# Side-chain recognition at the surface of a bacterial pyrophosphokinase

The target is 2-amino-4-hydroxy-6-hydroxymethyldihydropteridine pyrophosphokinase, a bacterial enzyme of folate biosynthesis. Its partner here is a 65-residue minibinder.

Target sequence: MKNRVFIGIGSNVGDRIKNCIDGIKAIARDRRACIRSASSFYLTSPVSEITQEDFVNCAISIDWDDTAFELLHLLNGIEAGMGRMRSIKDGPRIIDLDILLFGDAVIDEASLTVPHPELHRRKFAIVPCIEIEEGIVHPSYNKPLKEFLPHINDSQKIVLLKDRKEVPDFN

Starting binder: MRKLTRKQRAFDKFAIELYREYGVLVIPDFASNSIEEAQADFLKKLEEEASQELADKFIEWLKSQ

Structure prediction before any mutation:
């Protein structure tokens, strides 16, 4: 049984584009995953008060042949592995991998919330997803994801950094 | 992206149900706000953009938390 999944990818440490590409490649190596599409890469402002470098963000859609919890386990492992290879053990993580949507599922568990609770609040998650699938729906609201954009604060800056035509084919 | 606390998730569910039942879209803002600040902002938006009836429903929901 395959599930259509959207995964958000972000990095704000080091070679941010390479980190995102490496994260996607790590997902693609798992036999349960088939990459269907990747968005452009965007330069995005941090949403916190703490001064930090801008993020590079993108999204992918995949077919996933296991549960959302198994996907979470895979993604957590990739994040830990990339962090351990590039930083001191307690240093900052260089990659964020988030389950944004898992088919039309709604999951509300301590360990996993799907759709991601920040999805409809963040341009850096919405814009890449609608680039992949313009009519994509937020299943909790039963509302097209693009329709949340007018409600997001203009302070969230997002700029195209690398067009999807320039992104490697991950298959 | 950050995970929401249990209280933030409950608040988010209220906002989702409000939209589904009444067609009023007001999104709790957790970015720079404490949950109390997010609640005050949400209430103000309901009073300004929707109705006192919905604002009162939110107040009653808060009491149940």
């Amino acid at each position: 049984m395959k599930n259509r999944v959207f995964i958000g990818i972000g990095s704000n440490v080091g070679d941010r584009i390479k980190n995102c590409i490496d994260g996607i490649k790590a997902i693609a190596r798992d036999r349960r995953a088939c990459i269907r599409s990747a968005s452009s890469f965007y330069l995005t402002s941090p949403v916190s008060e703490i001064t930090q470098e801008d993020f590079v963000n993108c999204a992918i859609s995949i077919d996933w042949d296991d549960t959302a919890f198994e996907l979470l386990h895979l993604l957590n492992g990739i994040e830990a592995g990339m962090g351990r290879m590039r930083s001191i053990k307690d240093g900052p993580r260089i990659i964020d991998l988030d389950i944004l949507l898992f088919g039309d599922a709604v999951i509300d568990e301590a360990s996993l919330t799907v759709p991601h609770p920040e999805l409809h609040r963040r341009k850096f998650a919405i814009v890449p997803c609608i680039e992949i699938e313009e009519g994509i729906v937020h299943p909790s609201y039963n509302k097209p994801l693009k329709e949340f954009l007018p409600h997001i604060n203009d302070s969230q800056k997002i700029v195209l950094l690398k067009d999807r035509k320039e992104v490697p084919d991950f298959n | 992206m950050r995970k929401l606390t249990r209280k933030q998730r409950a608040f988010d569910k209220f906002a989702i149900e409000l939209y589904r039942e009444y067609g009023v879209l007001v999104i709790p803002d957790f970015a720079s706000n404490s949950i109390e600040e997010a609640q005050a902002d949400f209430l103000k938006k309901l009073e300004e953009e929707a109705s006192q009836e919905l604002a009162d429903k939110f107040i009653e929901w808060l009491k149940s938390q």

The site on the target spans strands, loops and helices. It includes the acidic Asp98, Asp108 and Glu118, the basic Arg121, Arg122 and Lys143, and the ring-bearing His120, Phe124, Tyr141, Phe148 and His151.

All structures and binding effects described here are computed, and none is measured. Each trial alters the incumbent, the best design so far, and is judged against it. Substitutions always refer to the binder.

## Trial 1. p.Tyr19Phe

Following p.Tyr19Phe, predicted binding is essentially unaltered, and the incumbent stays. In the binder's first helix, Tyr19 lies against target Tyr141 and Lys143 and hydrogen-bonds to the latter. Phenylalanine keeps the packing without the bond, suggesting that the hydroxyl is dispensable.

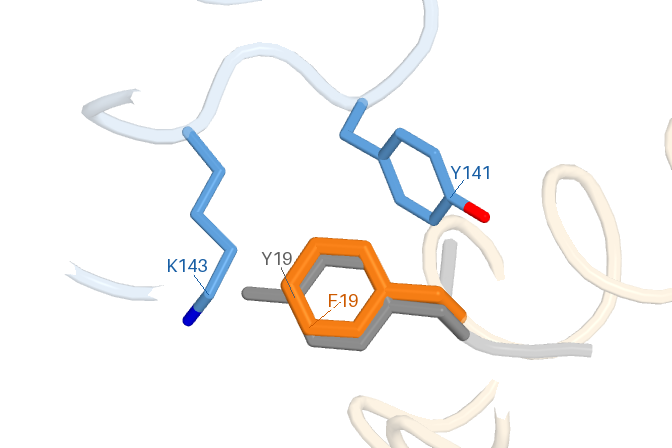
The p.Tyr19Phe site with target Tyr141 and Lys143; in all close-ups the old side chain is gray, the new one orange and target residues blue. Only one of the repeated predictions is pictured each time, with dashes for its possible hydrogen bonds; the text goes by what most predictions agree on, which may be fewer bonds.

## Trial 2. p.Leu25Pro

The substitution p.Leu25Pro likely makes a far looser binder. Leu25, in a binder loop, nestles among target Tyr141, Lys143, Phe148 and His151. With proline, the binder cannot be placed reliably. Its short ring and restricted backbone may suit this largely aromatic patch poorly.

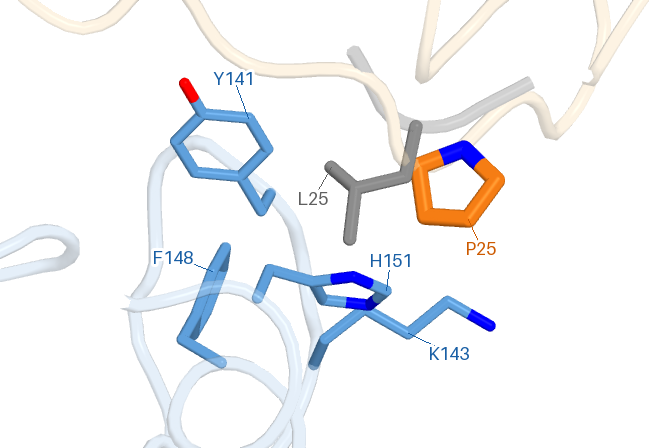
The p.Leu25Pro site with target Tyr141, Lys143, Phe148 and His151.

## Trial 3. p.Ile27Asn

Carrying p.Ile27Asn, the binder is predicted to interact more weakly than the incumbent. Loop residue Ile27 rests on target His120 and Arg121, whereas asparagine only grazes these, Tyr141 and Phe148. A polar amide is probably a poor replacement for hydrocarbon here.

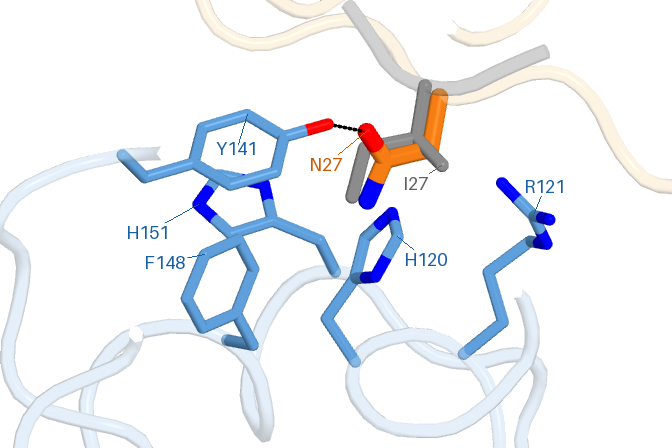
The p.Ile27Asn site with target His120, Arg121, Tyr141, Phe148 and His151.

## Trial 4. p.Ser32Thr

With p.Ser32Thr, modelled association is on par with the incumbent, which is retained. Loop residue Ser32 sits against target Glu49, and threonine makes only glancing contact. That interaction appears to contribute little.

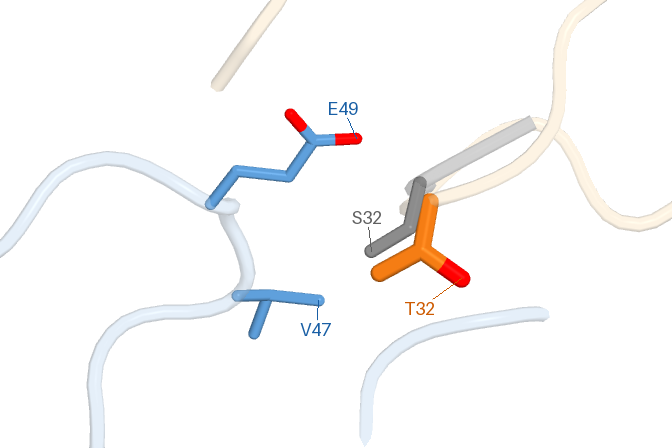
The p.Ser32Thr site with target Val47 and Glu49.

## Trial 5. p.Leu25Met

Applied to this binder, p.Leu25Met is predicted to be detrimental. Leucine's seat among target Tyr141, Lys143, Phe148 and His151 again gives way to an uncertain binding pose. Methionine is hydrophobic but unbranched and more flexible, so shape may matter alongside nonpolar character.

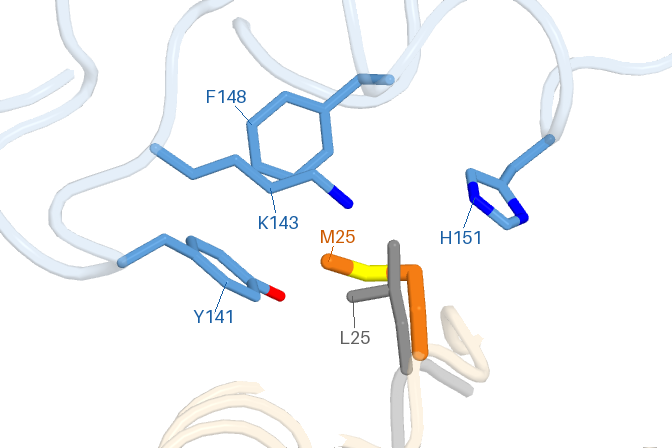
The p.Leu25Met site with target Tyr141, Lys143, Phe148 and His151.

## Trial 6. p.Ile16Ser/p.Leu25Lys

For p.Ile16Ser/p.Leu25Lys, the computed outcome is strongly negative. In the incumbent, Ile16 of the first helix covers target Ser140 and Tyr141, beside the patch occupied by Leu25. The variant has no dependable pose. Serine removes hydrophobic bulk and lysine could put a positive charge near target Lys143, but their effects cannot be separated.

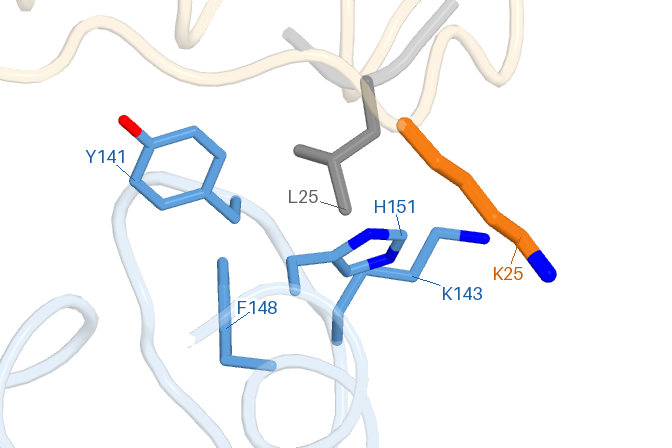
The p.Leu25Lys site with target Tyr141, Lys143, Phe148 and His151.

## Trial 7. p.Arg20Tyr

Following p.Arg20Tyr, predicted binding is reduced. From the first helix, Arg20 hydrogen-bonds to the backbone of target Ser140. Tyrosine keeps such a bond and adds packing against Ser140 and Tyr141, so the contacts do not explain the loss. Arginine's charge or flexibility may matter.

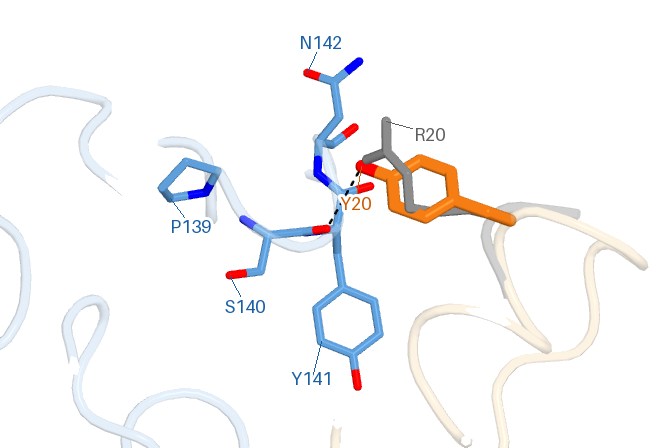
The p.Arg20Tyr site with target Pro139, Ser140, Tyr141 and Asn142.

## Trial 8. p.Gln8Glu/p.Ala31Asp

The pair p.Gln8Glu/p.Ala31Asp likely makes a far tighter binder, which becomes the incumbent. Position 8, in the first helix, has no persistent target contact before or after. In the loop, Ala31 merely brushes target Val47 and Arg122, whereas Asp31 forms a salt bridge with Arg122, despite the like charge of nearby target Glu118. Binder Ile27 also gains contact with target His151. The bridge is a plausible cause, although this trial isolates neither substitution.

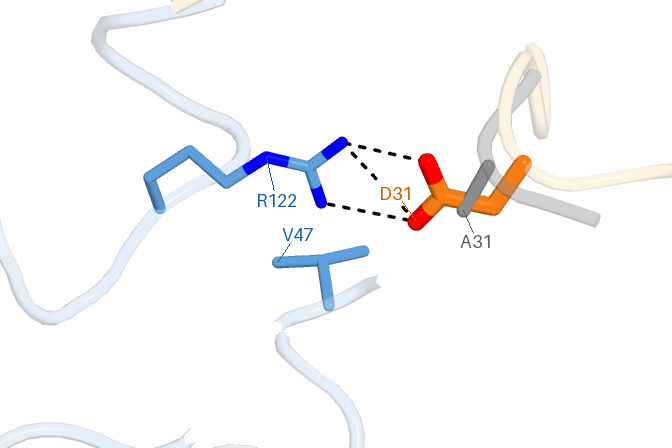
The p.Ala31Asp site with target Val47 and Arg122.

## Trial 9. p.Ser32Gly

Carrying p.Ser32Gly, the binder is predicted to interact more strongly, and it takes over as incumbent. Ser32 by now has no lasting target contact, nor does glycine, and binder Ile27 loses its contact with target His151. The contacts leave the gain unexplained; glycine may let the loop adopt a more comfortable conformation.

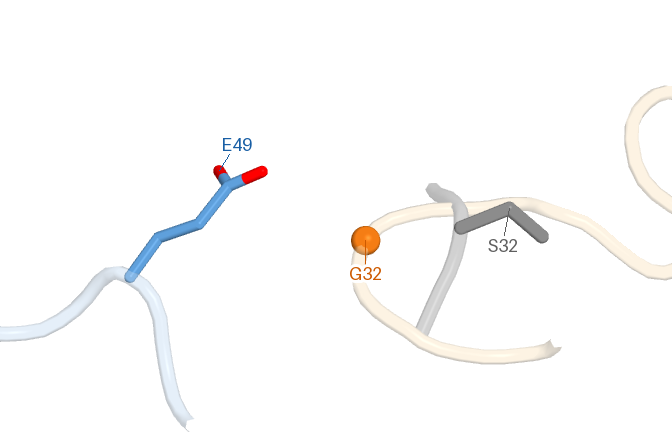
The p.Ser32Gly site with target Glu49.

## Trial 10. p.Tyr19Leu

With p.Tyr19Leu, modelled association is strongly disfavored. Leucine still meets target Tyr141 and Lys143 but loses the hydrogen bond to Lys143. Elsewhere, binder Met1 leaves target Leu100, and binder Ile27 trades target His120 for His151. Since phenylalanine tolerated loss of the bond earlier, the missing ring is the likelier problem.

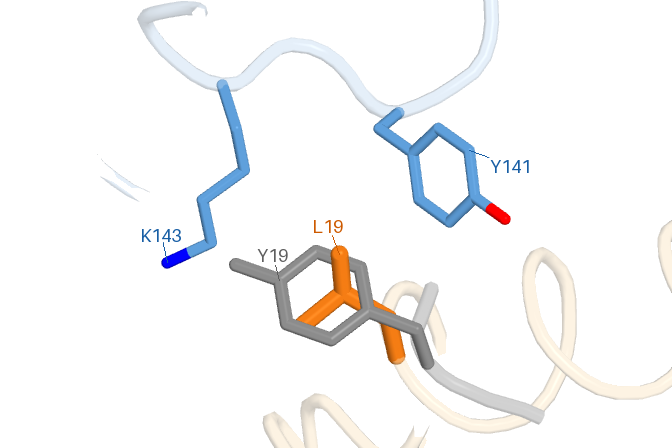
The p.Tyr19Leu site with target Tyr141 and Lys143.

## Trial 11. p.Met1Ile

The substitution p.Met1Ile is predicted to be highly detrimental. The binder's N-terminal Met1 lies against target Asp98, Leu100, His116, Glu118 and Phe124. Isoleucine keeps these contacts except Leu100. Shorter and branched near the backbone, it may fill the recess less well.

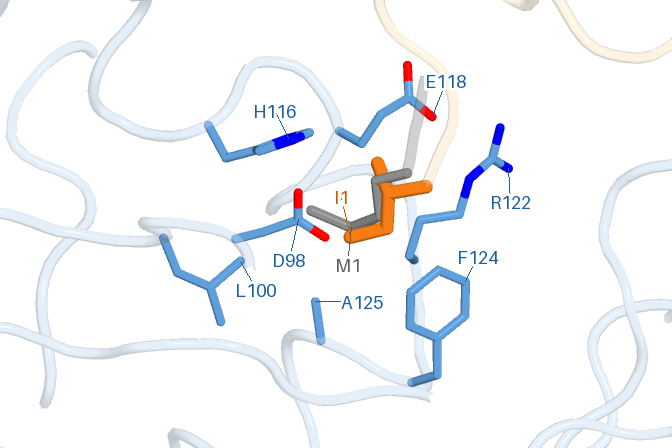
The p.Met1Ile site with target Asp98, Leu100, His116, Glu118, Arg122, Phe124 and Ala125.

## Trial 12. p.Phe30Tyr

For p.Phe30Tyr, the computed outcome is positive, and the variant becomes the incumbent. Both rings lie against target Arg121 from the binder loop, and no new contact accounts for the gain. Aromatic rings pair well with arginine, and tyrosine may do so better or suit a partly exposed position.

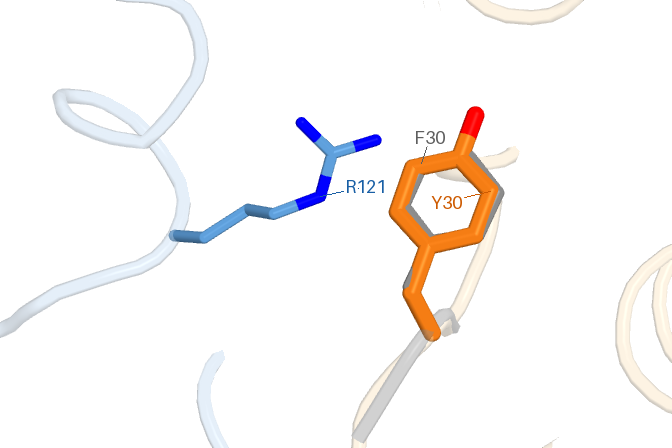
The p.Phe30Tyr site with target Arg121.

## Trial 13. p.Gly23Asn

Following p.Gly23Asn, predicted binding is about the same, and the incumbent stands. Neither residue at this loop position engages the target consistently. Asparagine often accepts backbone conformations typical of glycine, which may explain the tolerance.

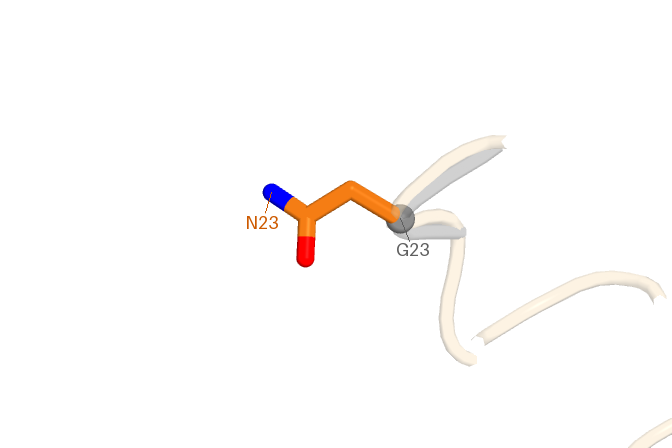
The p.Gly23Asn site, with no target residue close enough to be drawn.

## Trial 14. p.Leu4Ile/p.Tyr19Asp

The pair p.Leu4Ile/p.Tyr19Asp likely makes the binder neither tighter nor looser and is not carried forward. In the N-terminal loop, Ile4 keeps leucine's contact with target Pro117 and adds Glu118. Asp19 still touches target Tyr141 and replaces tyrosine's packing against Lys143 with a salt bridge. Binder Arg2 also pairs with target Glu118, while approaching the like-charged Arg122. Charge pairing may compensate for the lost ring in a way leucine could not, though the substitutions could also offset each other.

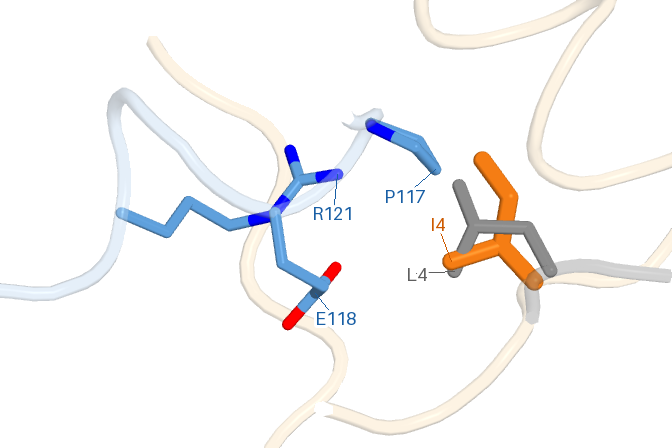
The p.Leu4Ile site with target Pro117, Glu118 and Arg121.

## Trial 15. p.Asp12Glu

Carrying p.Asp12Glu, the binder is predicted to interact far more weakly. Asp12, in the first helix, forms a salt bridge with target Arg121; the longer glutamate instead hydrogen-bonds to target His120. New bridges from binder Asp31 to Arg121 and binder Arg2 to target Glu118 do not rescue it. The exact placement of the carboxylate appears important.

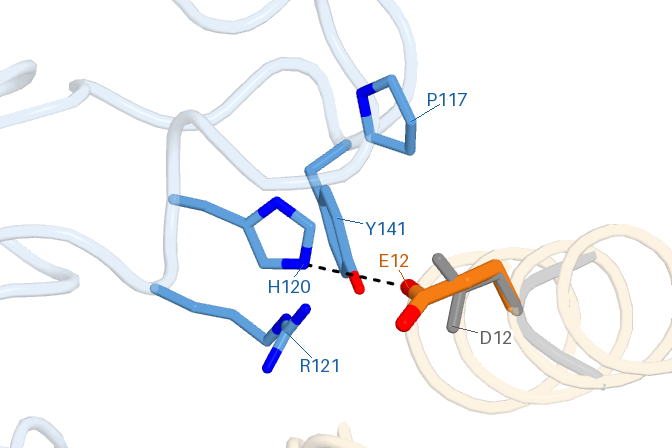
The p.Asp12Glu site with target Pro117, His120, Arg121 and Tyr141.

## Trial 16. p.Asp31Gln

With p.Asp31Gln, modelled association is strongly disfavored. The neutral, longer glutamine gives up the salt bridge with target Arg122 and rests on target Val47. This single substitution supports the inference that Asp31 contributed to the gain in trial 8.

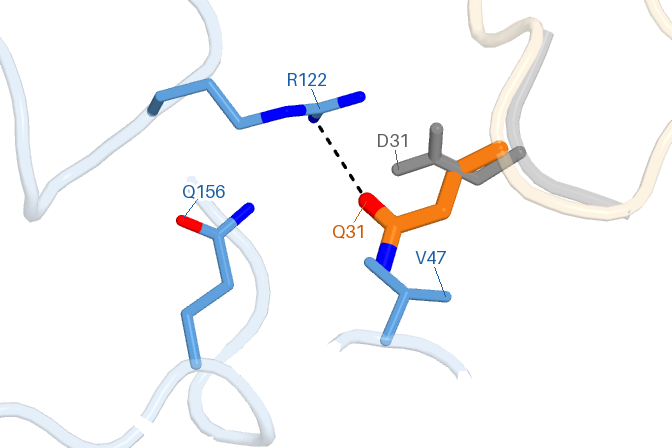
The p.Asp31Gln site with target Val47, Arg122 and Gln156.

## Trial 17. p.Arg20Met

The substitution p.Arg20Met is predicted to be highly detrimental. Methionine lies against target Tyr141 but cannot supply arginine's hydrogen bond to the Ser140 backbone. Tyrosine kept that bond and lost less on an earlier incumbent, suggesting that both the bond and some further property of arginine count.

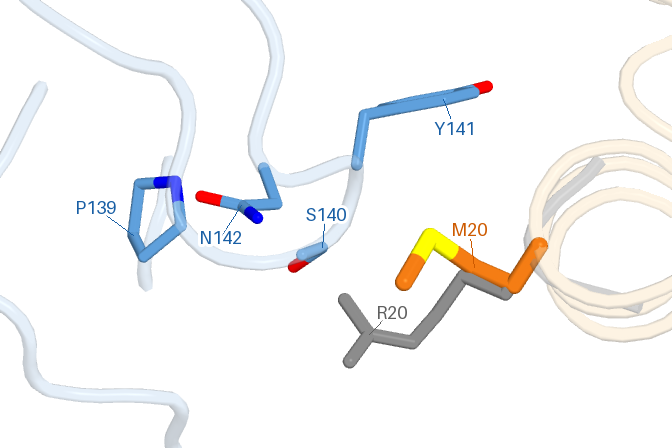
The p.Arg20Met site with target Pro139, Ser140, Tyr141 and Asn142.

## What the target asks of a binder

The best design comes from trial 12 and carries p.Gln8Glu/p.Phe30Tyr/p.Ala31Asp/p.Ser32Gly. It is predicted to bind far better than the starting design, with a confidently modelled interface.

Final binder: MRKLTRKERAFDKFAIELYREYGVLVIPDYDGNSIEEAQADFLKKLEEEASQELADKFIEWLKSQ

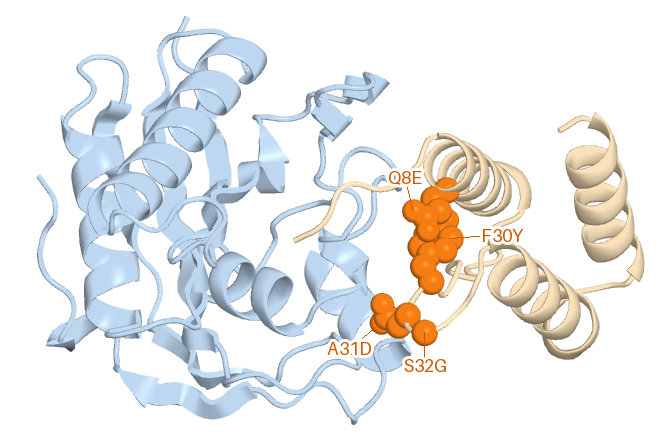
The final complex, with the target pale blue, the binder pale orange and side chains that differ from the start shown as orange spheres.

The predictions favor precisely placed acids opposite the target's arginines: binder Asp12 for Arg121 and Asp31 for Arg122. They also favor an aromatic ring against Arg121, with tyrosine preferred to phenylalanine at binder position 30, and glycine at position 32, which makes no steady contact.

Around target Tyr141 and Phe148, the preferred binder residues are the branched, nonpolar Leu25 and Ile27, with Arg20 bonding to the target's Ser140 backbone. Position 19 accepts an aromatic ring, or possibly an aspartate paired with target Lys143. Near target Asp98 and Phe124, the binder's Met1 is favored. Binder Ile16 beside target Tyr141, and binder Arg9 and Lys13 paired with target Asp108, persist in the model but are not tested individually.

The predictions argue against lengthening Asp12, replacing Asp31 with a neutral amide, making position 27 polar, or trading Arg20 for extra packing. They also discourage treating hydrophobic residues as interchangeable: isoleucine at 1, leucine at 19 and methionine at 25 all weaken predicted binding.